Engineer: What surface does this minibinder cover on its target, a SET domain-containing protein from the Parcubacteria group?

The target sequence is MRDSLTMRKSTDRFSFILKPSTVAGAGVGVFALHDIAKDTFLELFLENFEEELVAEGAVPKELQGFCIPQKDGKLLCPKLFNRLDIGNYLNHSKNNNARLENEKGYFAKRDIKAGEEMFADYREVDSQLGELGEGEPYYES

The starting binder is KRSYSLRKIEFLFRMIKKVLKVLKEDGDDAEEIRKFIRELLENFPNPEFVRRLLAKALKDRGFPDEAIELVLSIFDEEE

The predicted pose of the binder on its target:
């Protein structure tokens, strides 16, 4: 029998759920539904979602953070704001359990137990974007 | 508080993957590569960092030096 555990290098669409964050004031967070071994690829962003250009003034302020500014006063927005990739809801911790590895995406930084909240380190994200001067002290909370 | 940086990093990686796909499927379609590079440069303020990341992504995926040099020359023209 093949050792199926050595071939499982990724989570799947049943691995995460949204729940109120364990961090006060952070709103919704991402939680593991099962144990995840260190170095497992975290399938938090799907590559084939649909987007559209929308005039900035047509997008409510509360939703603009999910869009990417473009030329001509437009925003590149998800076609459906209620179907965002779950990775968009990752909260920040400097004790993060999801590490960013360049264009390869997110991987488990350590073993993660079922029920644990998933965190990214936003300073790591800013560094990957070449925006080192945008690190804000509030990322420390 | 969630930062729009999560969408931007996803966008950066998606653009890099689009360049990789063009090279794999269409060879050296310079116009299509140039389009994605323009979007990268408009959305990311540190072009030197983006350049290095793009070069690393290509090298890690096993593209020959000639293909990497082509992409980077297009990048340098658009910068």
């Amino acid at each position: 029998m093949r050792d199926s555990l050595t071939m499982r290098k990724s989570t799947d669409r049943f691995s995460f759920i949204l729940k109120p964050s364990t961090v006060a004031g952070a709103g919704v967070g991402v939680f593991a539904l099962h144990d995840i071994a260190k170095d497992t690829f975290l399938e938090l962003f799907l590559e084939n979602f649909e987007e559209e250009l929308v005039a900035e003034g047509a997008v409510p302020k509360e939703l603009q953070g999910f869009c990417i500014p473009q030329k001509d006063g437009k925003l590149l927005c998800p076609k459906l704001f209620n179907r965002l990739d779950i990775g968009n809801y990752l909260n920040h911790s400097k004790n993060n359990n999801a590490r960013l590895e360049n264009e390869k995406g997110y991987f488990a930084k350590r073993d993660i137990k079922a029920g644990e909240e998933m965190f990214a380190d936003y300073r790591e994200v800013d560094s990957q974007l070449g925006e080192l001067g945008e690190g804000e002290p509030y990322y420390e909370s | 508080k969630r930062s729009y940086s999560l969408r931007k990093i996803e966008f950066l990686f998606r653009m890099i993957k689009k360049v990789l796909k063009v090279l794999k499927e269409d060879g050296d379609d310079a116009e299509e590569i140039r389009k994605f590079i323009r979007e990268l440069l408009e959305n990311f303020p540190n072009p030197e960092f983006v350049r290095r990341l793009l070069a690393k992504a290509l090298k890690d995926r096993g593209f020959p030096d000639e293909a990497i040099e082509l992409v980077l020359s297009i990048f340098d023209e658009e910068e």

Analyst: It covers a patch of helices, strands and loops where hydrophobic side chains lie among acidic ones. The binder's first helix runs across it, while its third reaches the target's Glu103 and the stretch from Gln128 to Gly130. Every structure and binding effect here comes from a prediction model, not from measurement.

Engineer: Take Arg7Ala/Glu10Lys, in the first helix. How does it compare with the starting baseline?

Analyst: It is a far poorer predicted binder, so the baseline stays. Arg7 forms a salt bridge with the target's Glu51 and a hydrogen bond to its Phe66 backbone, neither possible for an alanine side chain. Glu10 lies against the target's Phe45, near Asp85. Lysine might suit that acidic neighbour, but the mutant cannot be placed reliably enough to tell.

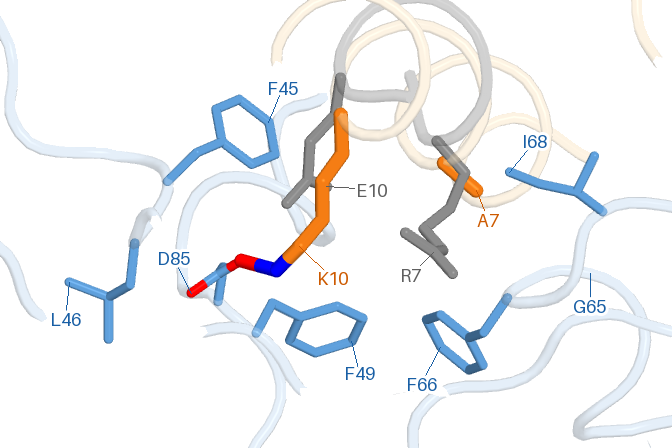
Arg7Ala/Glu10Lys near the target's Phe45, Phe66 and Asp85, with old side chains gray, new ones orange and target residues blue. Dashes in these pictures mark polar contacts in a single prediction; only those that persist from model to model count as bonds in the text.

Engineer: What about Arg2Lys/Lys8Arg, in the same helix?

Analyst: The pair is predicted to weaken binding and is dropped. Arg2 hydrogen-bonds to the target's Asn88 backbone, while Lys8 rests on its Leu129 and pairs with Glu131. Both charges survive, so shape may matter, though the mutant's position is uncertain.

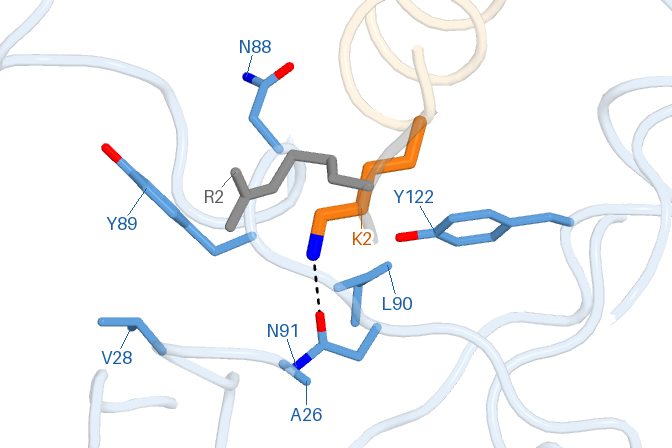
Arg2Lys beside the target's Asn88, Tyr89 and Tyr122.

Engineer: And Arg7Ser/Phe11Leu?

Analyst: Predicted binding weakens greatly, and the baseline holds. Serine is too short to replace Arg7's bridge to the target's Glu51, and leucine offers less surface than Phe11, a turn along the helix, spreads over the target's Ile68 and Leu76. Without a trustworthy pose, both explanations are inferences.

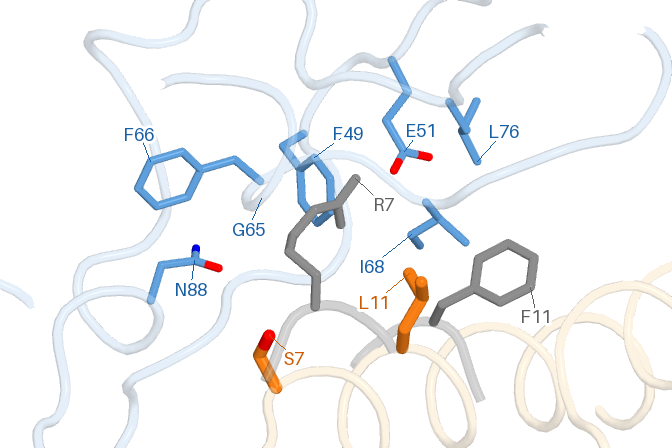
Arg7Ser/Phe11Leu laid onto the earlier design's pose, by the target's Glu51, Ile68 and Leu76.

Engineer: How does Arg2Leu/Asn46Val fare?

Analyst: This is a poorer predicted binder, also set aside, and it has no dependable placement. Leucine cannot make Arg2's hydrogen bond to the target's Asn88. That seems the likelier cost, since Asn46, in a binder loop, only grazes the target's Gly130.

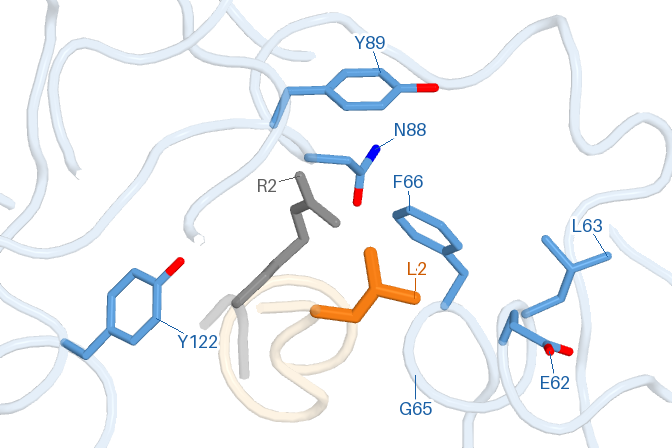
Arg2Leu near the target's Phe66, Asn88 and Tyr89.

Engineer: What comes of Ser3Met/Phe49Pro, in the first and third helices?

Analyst: Together they are predicted to strengthen binding, and this mutant becomes the baseline. Ser3 hardly reaches the target, whereas Met3 settles against its Phe66, Asn88 and Tyr89, plausibly because a long, flexible, nonpolar chain fits well among aromatic rings. Pro49 keeps phenylalanine's contact with the target's Leu129 and Gly130 but loses Gln128. Neither mutation can be credited separately.

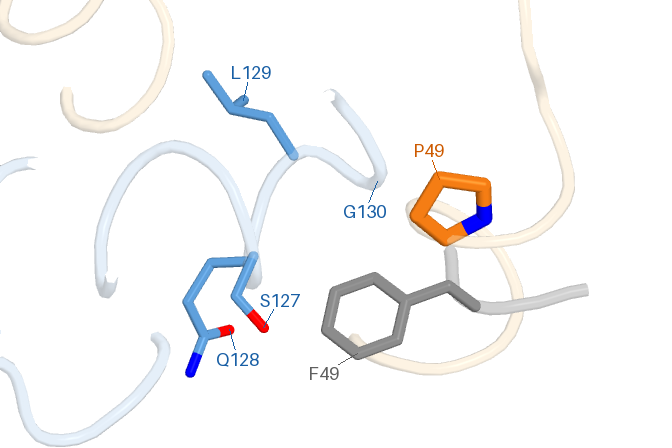
Phe49Pro beside the target's Gln128, Leu129 and Gly130.

Engineer: On that baseline, what does Lys17Leu/Pro45Gln do?

Analyst: Predicted binding is essentially unchanged, so neither is kept. Late in the first helix, either residue 17 merely brushes the target's Glu103. In the loop, Gln45 gains a backbone hydrogen bond to the target's Glu134, perhaps offset by contacts that the binder's Leu6 and Arg7 lose.

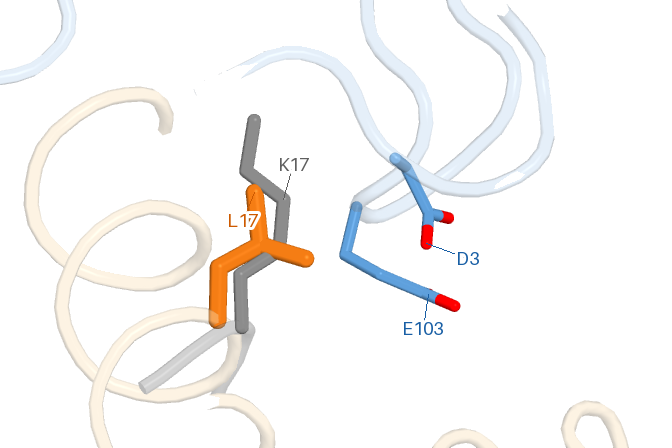
Lys17Leu with the target's Asp3 and Glu103.

Engineer: Next is Lys8Arg/Leu12Glu, both in the first helix.

Analyst: That gives a much poorer predicted binder, and it is discarded. Lys8 lies along the target's Ile68 and Leu129, and Leu12 lightly touches Leu129 too. A carboxylate may be unwelcome beside that hydrophobic residue, but arginine could share the blame, and the pose is too uncertain to say.

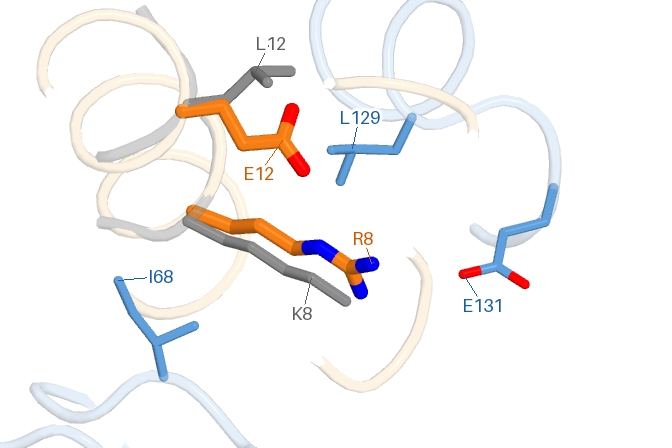
Lys8Arg/Leu12Glu near the target's Ile68, Leu129 and Glu131.

Engineer: What of Glu42Gln/Pro45Val, in the second helix and following loop?

Analyst: It is about as good a predicted binder as the baseline, which remains. Both original residues skim the target's Lys71. Gln42 gains a hydrogen bond to it between backbones, while Val45 makes no lasting contact, suggesting these side chains contribute little.

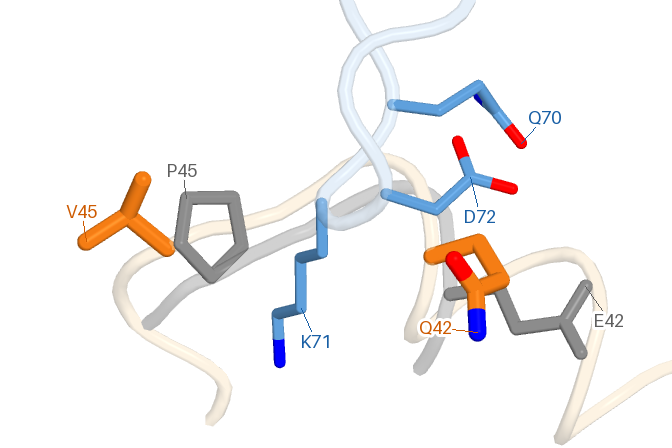
Glu42Gln/Pro45Val by the target's Gln70, Lys71 and Asp72.

Engineer: And Lys8Arg/Arg14Ala?

Analyst: These are predicted to weaken binding and are not carried forward. Arg8 reproduces lysine's contacts, including the bridge to the target's Glu131. Further along the helix, Ala14 touches the target's Phe49 but gives up Arg14's salt bridge to Glu51. That loss is the visible suspect, although Lys8Arg is not cleared.

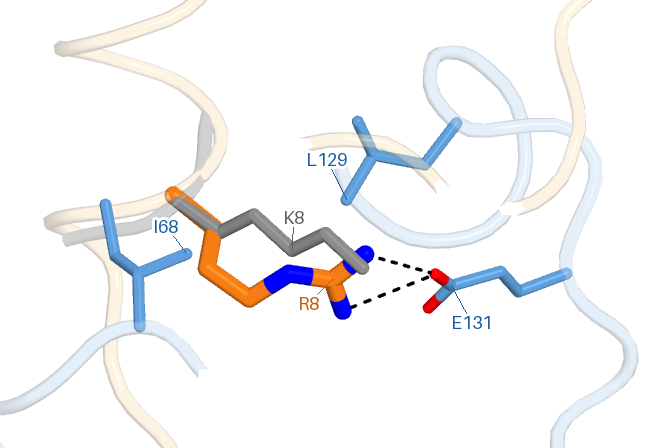
Lys8Arg with the target's Ile68, Leu129 and Glu131.

Engineer: How about the neighbouring pair Lys8Leu/Ile9Val?

Analyst: A large drop in predicted binding leaves the baseline in place. Leucine cannot keep Lys8's salt bridge to the target's Glu131, and valine trims a methyl group from Ile9, which sits against the target's Val125, Gln128 and Leu129. The lost charge may be the cause, but no reliable pose supports that.

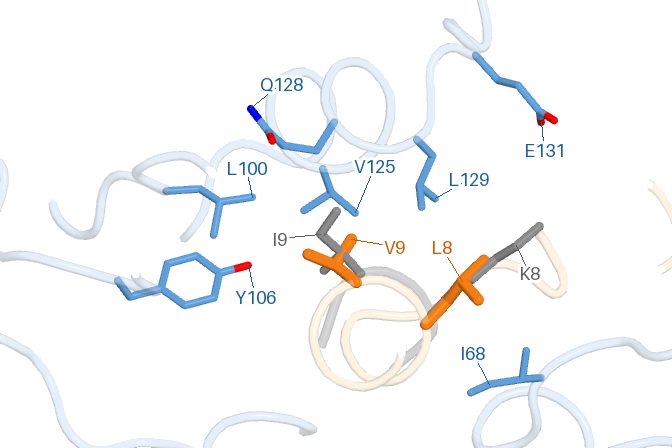
Lys8Leu/Ile9Val among the target's Val125, Gln128, Leu129 and Glu131.

Engineer: What happens with Lys24Tyr/Arg61Lys?

Analyst: Predicted binding stays about level, and so does the baseline's sequence. Residue 24, in the first helix, goes from marginal contact to none that persists. In the third helix, Lys61 loses Arg61's salt bridge to the target's Glu103, so that bridge may be dispensable, or offset by a new hydrogen bond from the binder's Tyr4 to the target's Glu134.

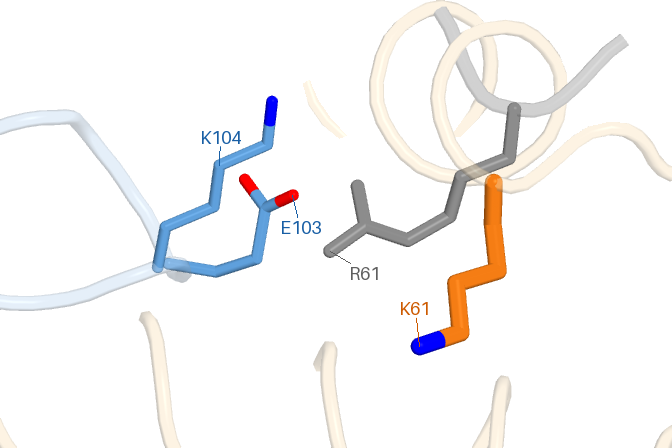
Arg61Lys near the target's Glu103 and Lys104.

Engineer: And Ser5Asp/Lys24Arg, at opposite ends of the first helix?

Analyst: The mutant is a poorer predicted binder and is dropped. Ser5 sits lightly beside the target's Asp126. Asp5 gains contact with the target's Leu129 but brings its negative charge close to Asp126, so repulsion is the probable cost. Arg24 has no consistent partner.

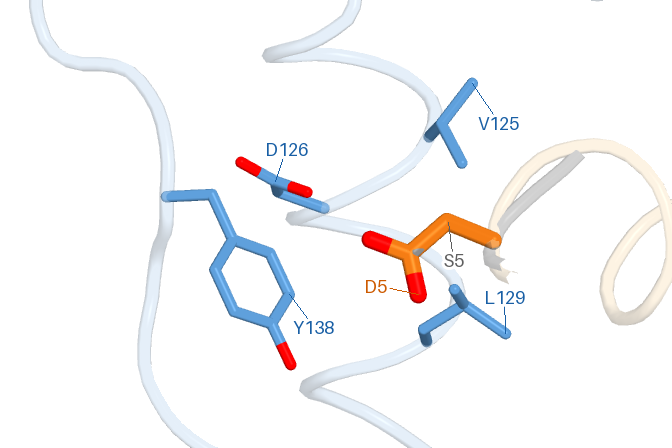
Ser5Asp beside the target's Val125, Asp126 and Leu129.

Engineer: What does Ile9Val/Phe13His do, in the middle of that helix?

Analyst: It is predicted to strengthen binding greatly and becomes the baseline. Val9 touches the same target residues as isoleucine. Phe13 simply lies against the target's Leu100, Asn102 and Glu103, whereas His13 hydrogen-bonds to the Asn102 backbone and to Gln128. A ring bearing nitrogens probably suits this partly polar site, though histidine is not tested alone. Valine's presence here also points to Lys8Leu as the trouble in their earlier pairing.

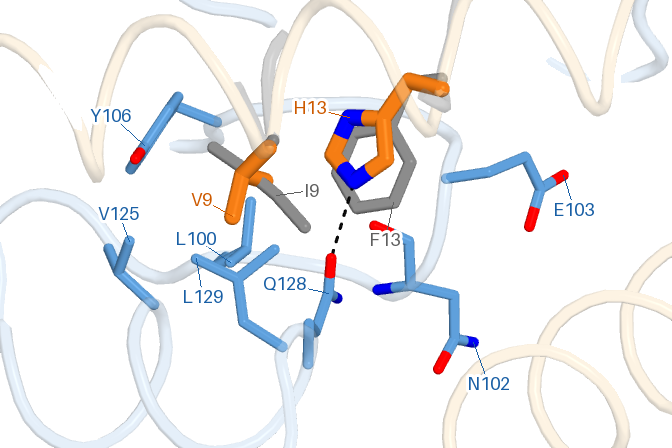
Ile9Val/Phe13His among the target's Leu100, Asn102, Glu103 and Gln128.

Engineer: From there, what about Pro45Lys/Pro49His?

Analyst: This is a better predicted binder, and it takes over as the baseline. Loop residue Pro45 has no steady partner, while Lys45 reaches the target's Glu131, though without a salt bridge. In the third helix, Pro49 touches only the target's Gly130. His49 adds Leu129 and hydrogen-bonds to the backbone at Ser127 and Gln128, which proline's side chain cannot do. Either mutation or both may drive the gain.

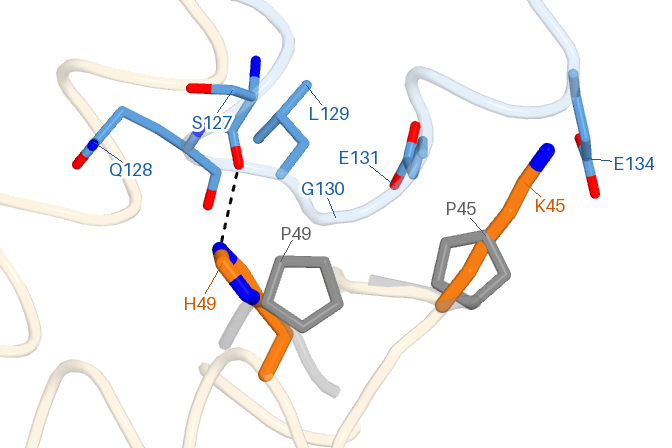
Pro45Lys/Pro49His along the target's Ser127, Gln128, Gly130 and Glu131.

Engineer: How does Met3Gly/Glu42Met compare?

Analyst: Predicted binding weakens sharply, so the baseline is retained. Glycine abandons Met3's contacts with the target's Phe66, Asn88 and Tyr89, and may loosen the start of the helix. Met42 rests more fully on the target's Gln70 and Lys71 than glutamate does, but any benefit appears outweighed.

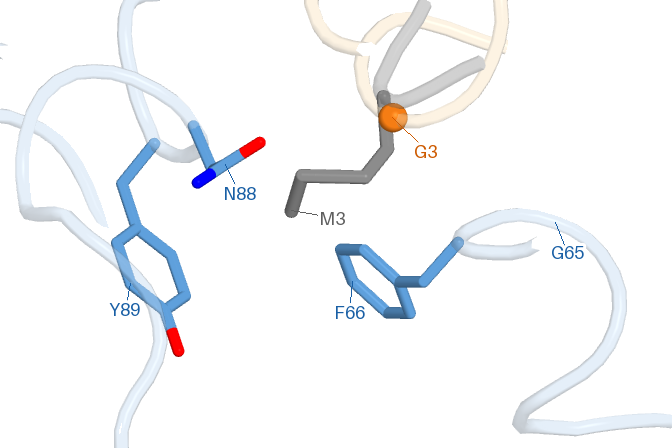
Met3Gly near the target's Phe66, Asn88 and Tyr89.

Engineer: And Lys17Arg/Pro47Ala?

Analyst: It is a far poorer predicted binder and is not kept. Arg17 retains lysine's contact with the target's Glu103, adding a hydrogen bond to its backbone and a salt bridge to Glu47. Residue 47 of the binder, in the third helix, has no stable contact either way. These contacts do not explain the drop. Removing proline may disturb the preceding loop, where the binder's Phe44 and Lys45 lose their hold.

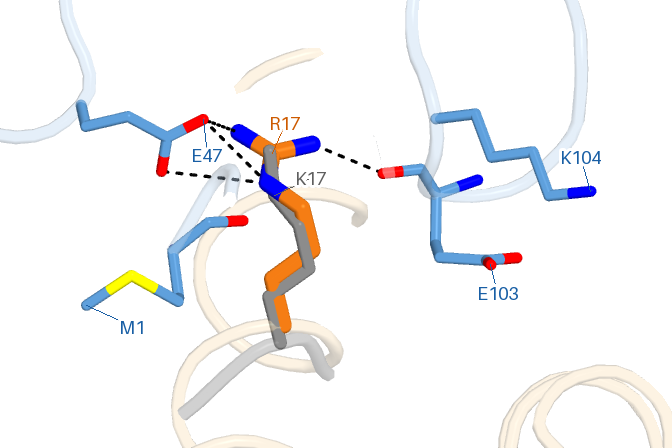
Lys17Arg with the target's Glu47, Glu103 and Lys104.

Engineer: Which design comes out best overall?

Analyst: The one carrying Ser3Met/Ile9Val/Phe13His/Pro45Lys/Phe49His. It is a far better predicted binder than the start, with a confidently modelled interface.

Its sequence is KRMYSLRKVEFLHRMIKKVLKVLKEDGDDAEEIRKFIRELLENFKNPEHVRRLLAKALKDRGFPDEAIELVLSIFDEEE

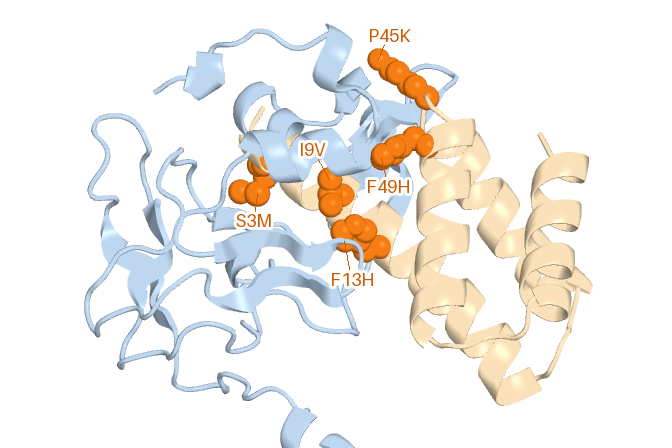
The whole final complex, with the target pale blue, the binder pale orange and side chains that differ from the start as orange spheres.

Engineer: So what does this target want from a binder?

Analyst: The predictions favor a first helix combining nonpolar contact with well-placed positive charges. The binder's Met3 covers the target's Phe66 and Tyr89, Leu6 and Val9 meet its Val125, and Phe11 covers its Ile68 and Leu76. Binder Arg7 and Arg14 pair with the target's Glu51, and Lys8 lies along its Leu129. Histidines at binder positions 13 and 49 supply rings that can hydrogen-bond to the target's backbone.

Because mutations come in pairs, individual roles remain inferences. Still, the predictions argue against shortening the binder's residues 3, 7 or 14, replacing Arg2 or Lys8, putting acids at 5 or 12, or combining Arg17 with the loss of Pro47. Position 45 looks more forgiving, and an extra salt bridge or hydrogen bond does not by itself make a better predicted binder.